# Shaping a minibinder against an antibiotic biosynthesis monooxygenase

The target, an antibiotic biosynthesis monooxygenase from Actinomycetes: MSDTLSAVPEPDEAKDRRQAASPKEYPGPIVFTVRLRARPDKIEAAERALEKIAGPIRANPDCLEFRVFQDRENPHLFTLLEHWVSVQAVTTHGQRDYMAEYMATKHLIFEDMSGEPVQEIHPLNAAPRAERQPGHGQRR

The starting design, an 80-residue minibinder: DDELKEEIEEIIEQMLIEIFFGPVESPEEIEDFIEFLLEIIEEIEDVPDMYELKELLEQLLGMLEKIKKVMKEEEEEEED

Modelled complex:
Amino acid sequence: MSDTLSAVPEPDEAKDRRQAASPKEYPGPIVFTVRLRARPDKIEAAERALEKIAGPIRANPDCLEFRVFQDRENPHLFTLLEHWVSVQAVTTHGQRDYMAEYMATKHLIFEDMSGEPVQEIHPLNAAPRAERQPGHGQRR
Amino acid sequence: DDELKEEIEEIIEQMLIEIFFGPVESPEEIEDFIEFLLEIIEEIEDVPDMYELKELLEQLLGMLEKIKKVMKEEEEEEED
């Protein structure tokens, strides 16, 4: 009875709250997808507004990715992909004068706006698909 | 405590979504967000180990105040 039975560690059930990011750098990193629809006569204004903020945003070292897409068939539709090192980086960025101007006036340019925080799926991000995955494009 | 931190973190993300991507068109809507954030800050004021989350909430307040100021300036320009 001098076995190590009492030393067998139980499963660490306190770790089932792994949904949150690291406690030291909260929260981060964070990824958004954004969808915007320009008002009927505002396509060029939308293009200029997004171009005006994109340069300063991309120059921010805390912005890991900022991409702007315009739909090929409907030029009123824009999609953004934003990747920031942390929520703090996003809030600091939002306090910049150019962002305050954009956020205060975007309703004059866009009639529909939405954004979603998203999580990158590890299989798509973990390795380039140049490796041996001939069956990975598995037919669904 | 980690559960409270996670709850505040979710609130901050929701506020970011509403501020950056919501259909906010008026200073009054901005004030509603400000009041909500102030309630959260007051609720956690005495909770230990919340200084980073409190700082983020205060940064959101600063952002909202700037947006409100710009919106009011535009309303005054239209009047002329």

The site comprised a helical stretch of the target from V87 to H107, neighboring strands bearing F32, V34 and E82, and loop residues such as Y26. The binder met it with helix 1, the following loop and helix 3. All structures and outcomes described here were computed by a model, and none was measured. Each trial modified the best design so far, called the incumbent.

## Helix 1 and the end of helix 3

Trial 1 made the substitution D2→W, and the ranking was essentially unchanged. Near the start of helix 1, neither aspartate nor tryptophan kept a steady contact with the target, so the added hydrophobic surface apparently had nothing to cover. D2 was retained.

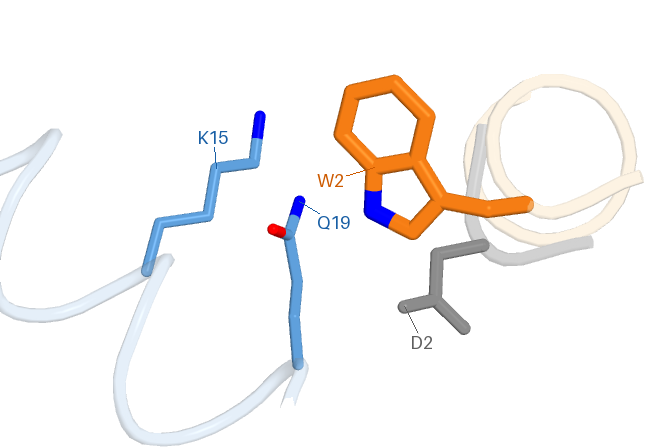
D2→W near target K15 and Q19, with the old binder overlaid on the new pose, the old side chain in gray, the new one in orange and target residues in blue. Dashes in these pictures mark polar contacts in a single prediction; a bond that most other predictions lack is treated as absent in the text.

Trial 2 combined E9→A + M71→V and ranked worse. Position 9 in helix 1 still touched target Y26, and position 71 in helix 3 still touched target A104. Shorter side chains may have covered these partners less fully, but the contacts did not reveal which substitution was responsible. Both were discarded.

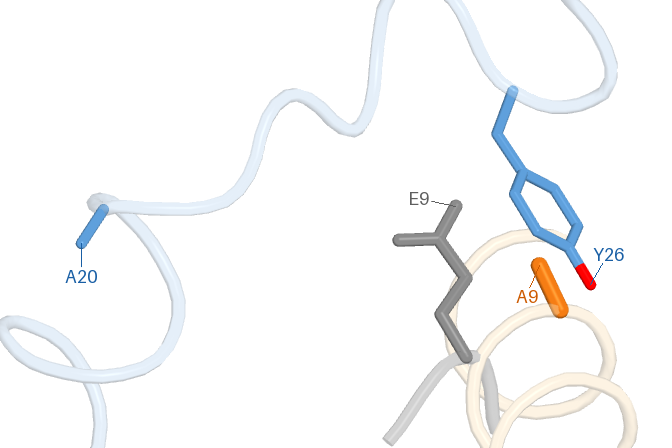
E9→A, with target A20 and Y26.

In trial 3, F20→P was predicted to destabilize the complex and was rejected. The phenylalanine, late in helix 1, had rested against target V90, H93, G94, M99 and M103. Proline kept only M103 and a backbone hydrogen bond to target K106, while binder F21 lost target S114 and G115. Its small ring probably could not fill the space, and proline may also have strained the helix.

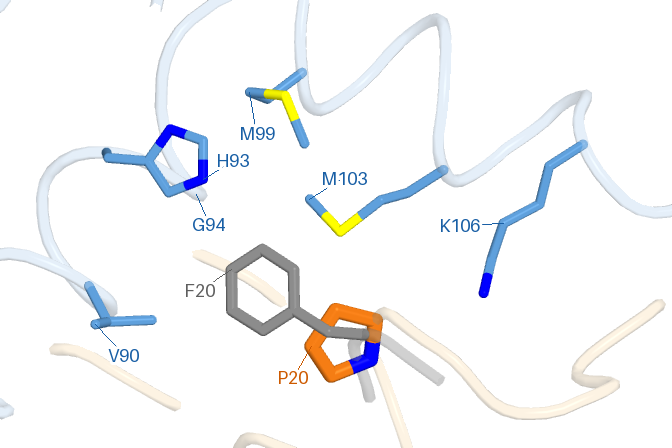
F20→P, with target V90, H93, G94, M99, M103 and K106.

## The loop and the body of helix 3

Trial 4 introduced P23→L, which was predicted to bind more tightly. The binder's loop proline had only grazed target M113, whereas leucine lay against target K106, H107, F110, E111, D112 and M113. The backbone of binder G22 also gained a hydrogen bond to K106. Leucine seemed to fill a vacant recess, and removing proline may have let the loop settle. This design became the incumbent.

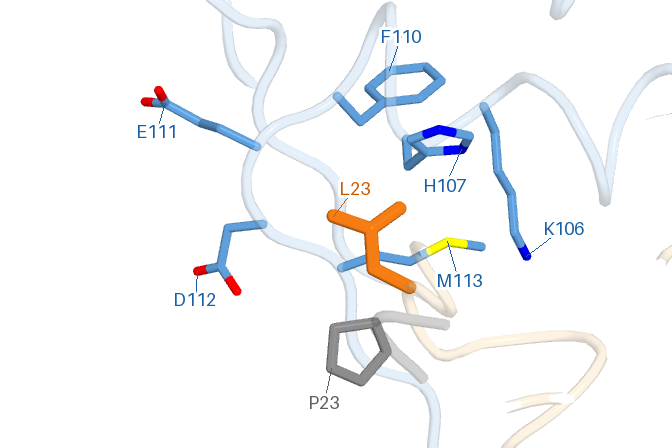
P23→L, with target K106, H107, F110, E111, D112 and M113.

Trial 5, L56→E, was expected to be a far weaker binder and was dropped. From helix 3, leucine had touched target Y26, Q88 and T91. Glutamate held no steady contact, the binder shifted, and the hydrogen bond from binder Q59 to T91 disappeared. The likely cause was the cost of drawing a charge out of water into a patch that had accommodated a hydrocarbon.

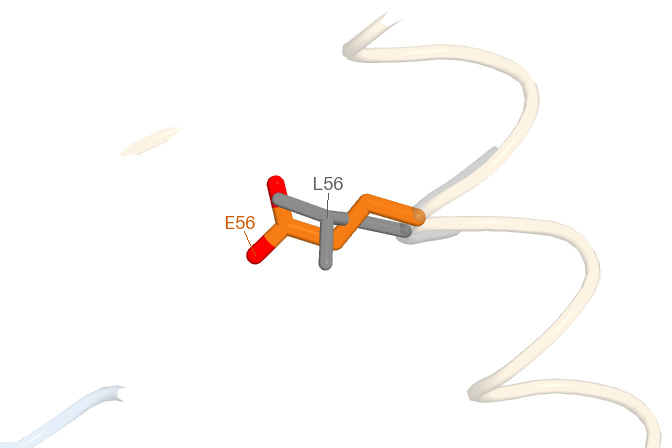
L56→E, with the old binder overlaid on the new pose and no target residue near enough to draw.

## Helix 1 and the adjoining loop

In trial 6, E13→M + F21→Y ranked better and replaced the incumbent. Both lay in helix 1. Glutamate had scarcely reached target I30 and P117, but methionine nestled against target Y26, I30 and F32. Tyrosine preserved the phenylalanine's contacts with target F32, V34, E82 and G115 and added a hydrogen bond to E82. Either the hydrophobic packing or the new hydroxyl could have helped, and the trial did not separate them.

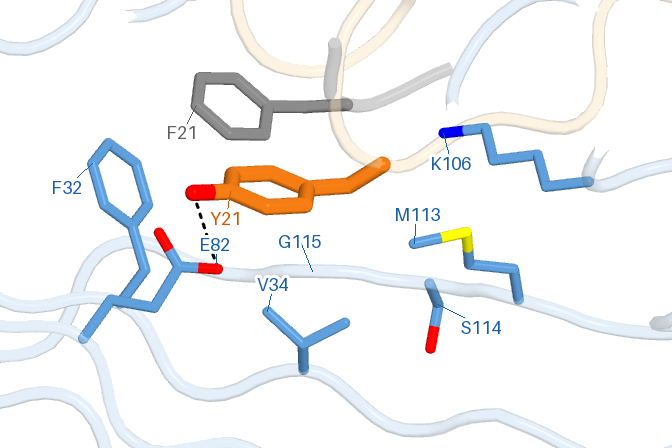
F21→Y, with target F32, V34, E82, K106, M113, S114 and G115.

Trial 7, E9→M, made no appreciable difference to the ranking. Methionine stayed against target Y26 and reached target V87, but the backbone hydrogen bond between position 9 and Y26 was lost. Gain and loss may have canceled, and E9 remained.

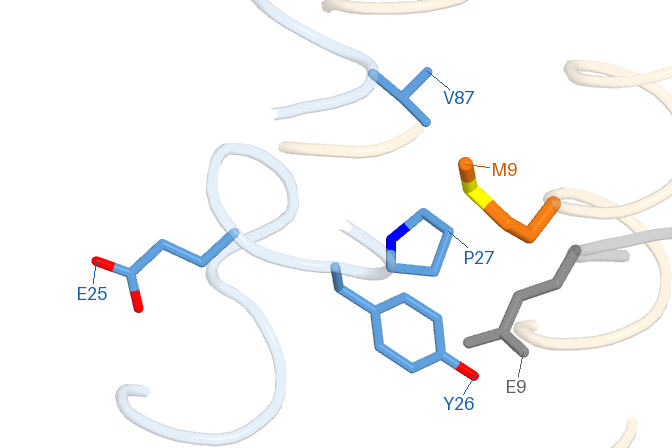
E9→M, with target E25, Y26, P27 and V87.

The substitution in trial 8, L23→Y, was expected to hurt. Tyrosine formed a hydrogen bond to target R39 and still met target H107, E111 and M113, but gave up K106, F110 and D112. A flat ring apparently fitted this recess less well than branched leucine, which was kept.

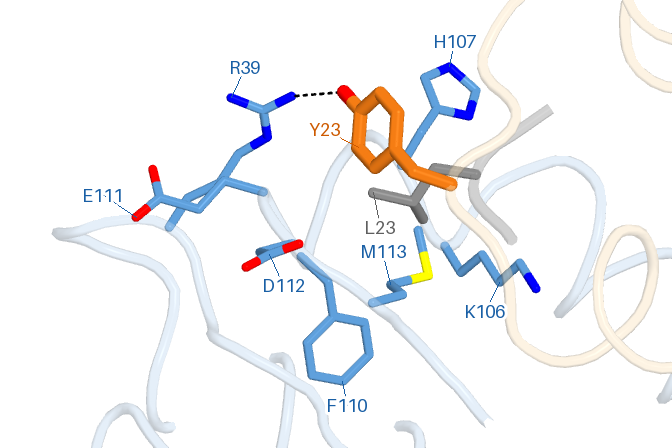
L23→Y, with target R39, K106, H107, F110, E111, D112 and M113.

Trial 9 tested L16→Q, which was predicted to bind more weakly. This helix 1 leucine had sat against target F32 and V90. Glutamine instead hydrogen-bonded to target T91, while binder Q59 and M63 lost their contacts with that threonine. The amide seemed to sacrifice hydrophobic packing and compete for an occupied partner, so L16 stayed.

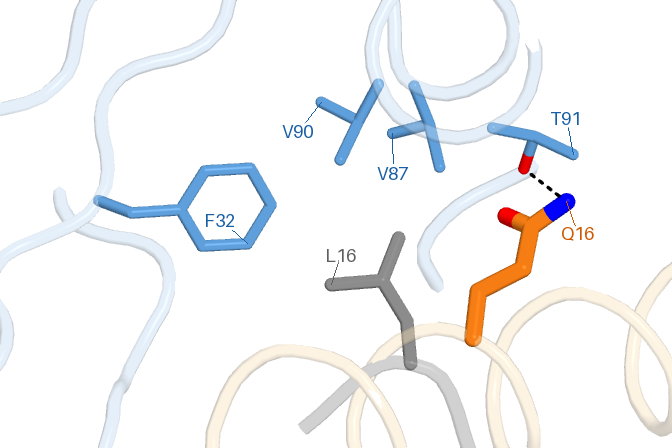
L16→Q, with target F32, V87, V90 and T91.

## The helical face and the neighboring strands

With Q59→N in helix 3, trial 10 was expected to be a stronger binder and became the incumbent. Glutamine had hydrogen-bonded to target T91 and, through a backbone interaction, to target Q95. Asparagine engaged both with side-chain hydrogen bonds, and binder E55 gained one to target Q88. The shorter amide plausibly matched the spacing between the helices, with less flexibility to lose on binding.

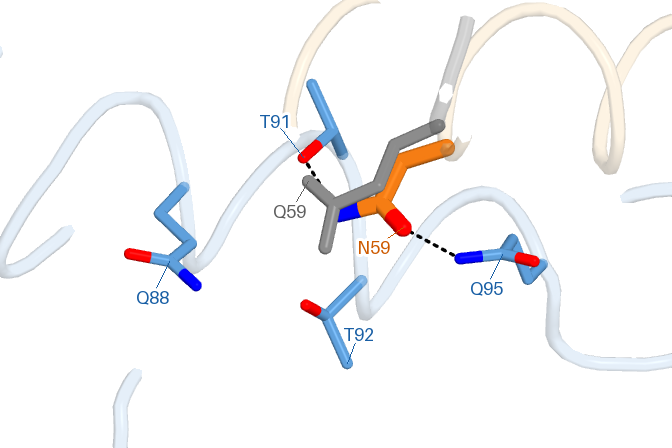
Q59→N, with target Q88, T91, T92 and Q95.

Trial 11 paired I67→V + V70→I and ranked about level with the incumbent. Both helix 3 positions kept their partners around target A104, with valine adding target A100 and isoleucine adding target E101, although a few contacts elsewhere faded. This surface appeared to tolerate an exchange of similar aliphatic residues. The pair was not adopted.

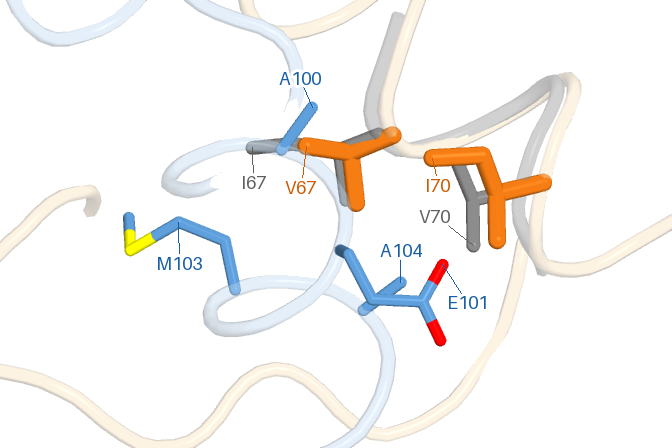
I67→V + V70→I, with target A100, E101, M103 and A104.

In trial 12, Y21→L was predicted to destabilize the complex severely and was rejected. Leucine touched only target S114 and G115, abandoning F32, V34 and E82 along with the hydrogen bond. Binder L16 also lost target F32, and binder G22 lost its bond to target K106. Since phenylalanine had also reached these strand residues, an aromatic ring seemed to supply a length and shape that leucine lacked.

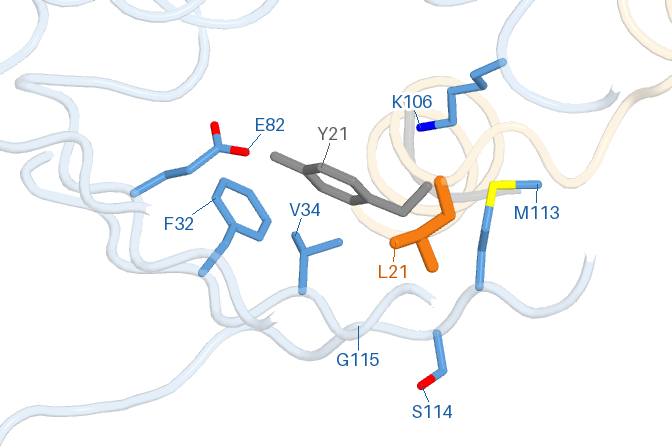
Y21→L, with target F32, V34, E82, K106, M113, S114 and G115.

## Helix 3 and the start of helix 1

Trial 13, L56→M, was expected neither to help nor to hurt. Methionine retained target V87 and Q88 and traded Y26 for T91. Unlike glutamate, another flexible hydrophobic side chain was apparently acceptable here. The incumbent kept leucine.

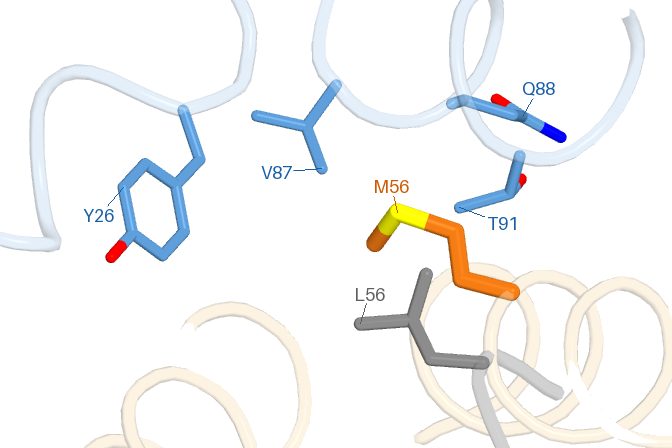
L56→M, with target Y26, V87, Q88 and T91.

After K5→R in trial 14, the ranking again held steady, and K5 was retained. The substitution preserved the positive charge early in helix 1, where neither residue made lasting contact with the target.

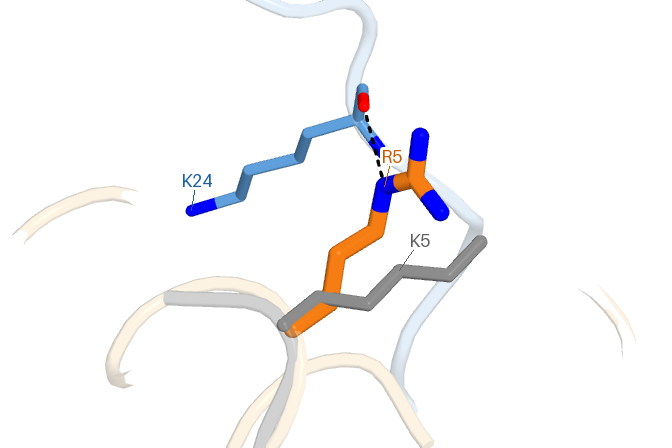
K5→R near target K24, with the old binder overlaid on the new pose.

Trial 15, I67→F + V70→Y, ranked worse and was not carried forward. Phenylalanine met target M103 and A104, as isoleucine had. Tyrosine left A104, touched target D97, A100 and E101, and hydrogen-bonded to D97. The rings may have been too bulky for this alanine-lined surface, though neither could be blamed individually.

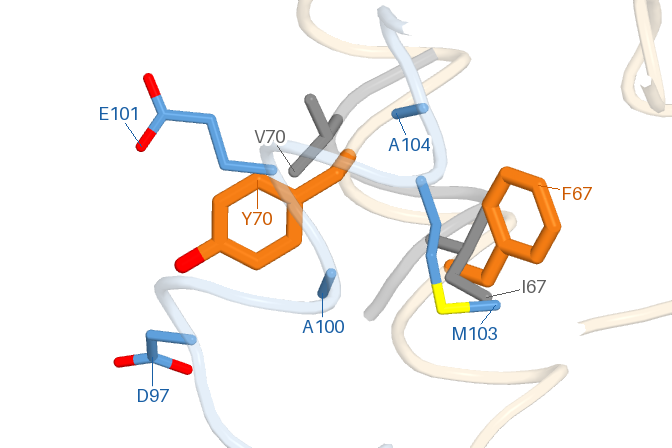
I67→F + V70→Y, with target D97, A100, E101, M103 and A104.

In trial 16, L56→Y was predicted to bind more weakly, and leucine stayed. Tyrosine kept target Y26 and Q88 and gained a hydrogen bond to Q88, but lost target V87. Binder N59 also lost its bond to target T91. Taken with the glutamate and methionine results, this suggested a site suited to nonpolar side chains of moderate size.

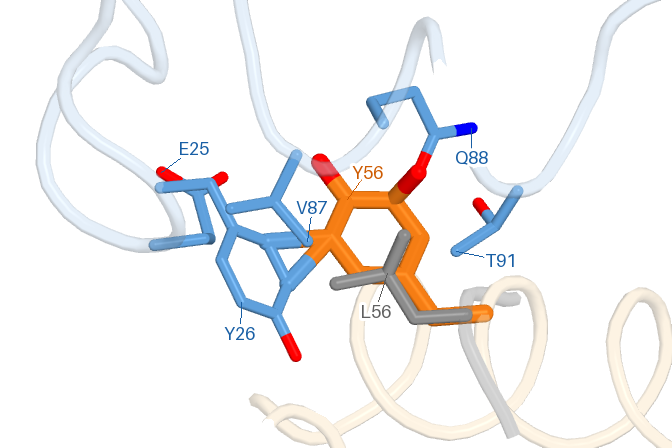
L56→Y, with target E25, Y26, V87, Q88 and T91.

## The assembled interface

The best design came from trial 10 and carried E13→M + F21→Y + P23→L + Q59→N. It ranked far better than the starting design, and its interface was predicted with confidence.

Its sequence: DDELKEEIEEIIMQMLIEIFYGLVESPEEIEDFIEFLLEIIEEIEDVPDMYELKELLENLLGMLEKIKKVMKEEEEEEED

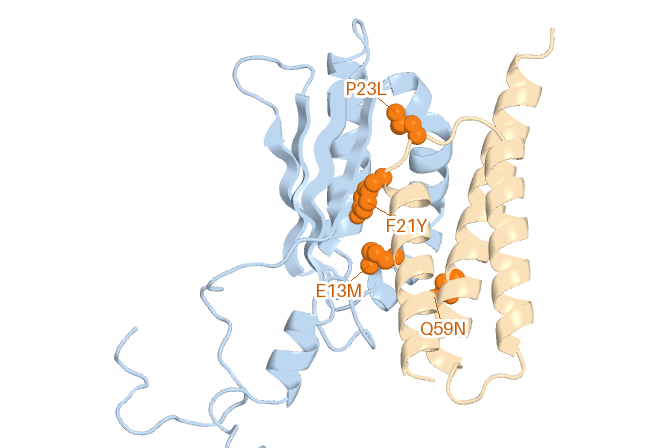
The final complex, with the target in pale blue, the binder in pale orange and side chains that differ from the start as orange spheres.

The predictions favored a hydrophobic core built from helix 1 and its loop. Binder F20 covered the target patch around V90, M99 and M103, and an aromatic residue at 21 reached target F32 and V34, with tyrosine also bonding to E82. Binder L16 met target F32, and L23 filled the recess beside target F110 and M113. M13 also touched F32, though its contribution was never isolated.

Along helix 3, the predictions favored leucine or methionine at 56, asparagine at 59 to engage target T91 and Q95, and modest aliphatic residues at 67 and 70. They disfavored proline at 20, leucine at 21, glutamine at 16, glutamate at 56, tyrosine at 23 or 56, and paired aromatics at 67 and 70. Substitutions at 2 and 5, outside the interface, offered nothing. New hydrogen bonds accompanied improvement when existing packing survived, but did not compensate when it was lost.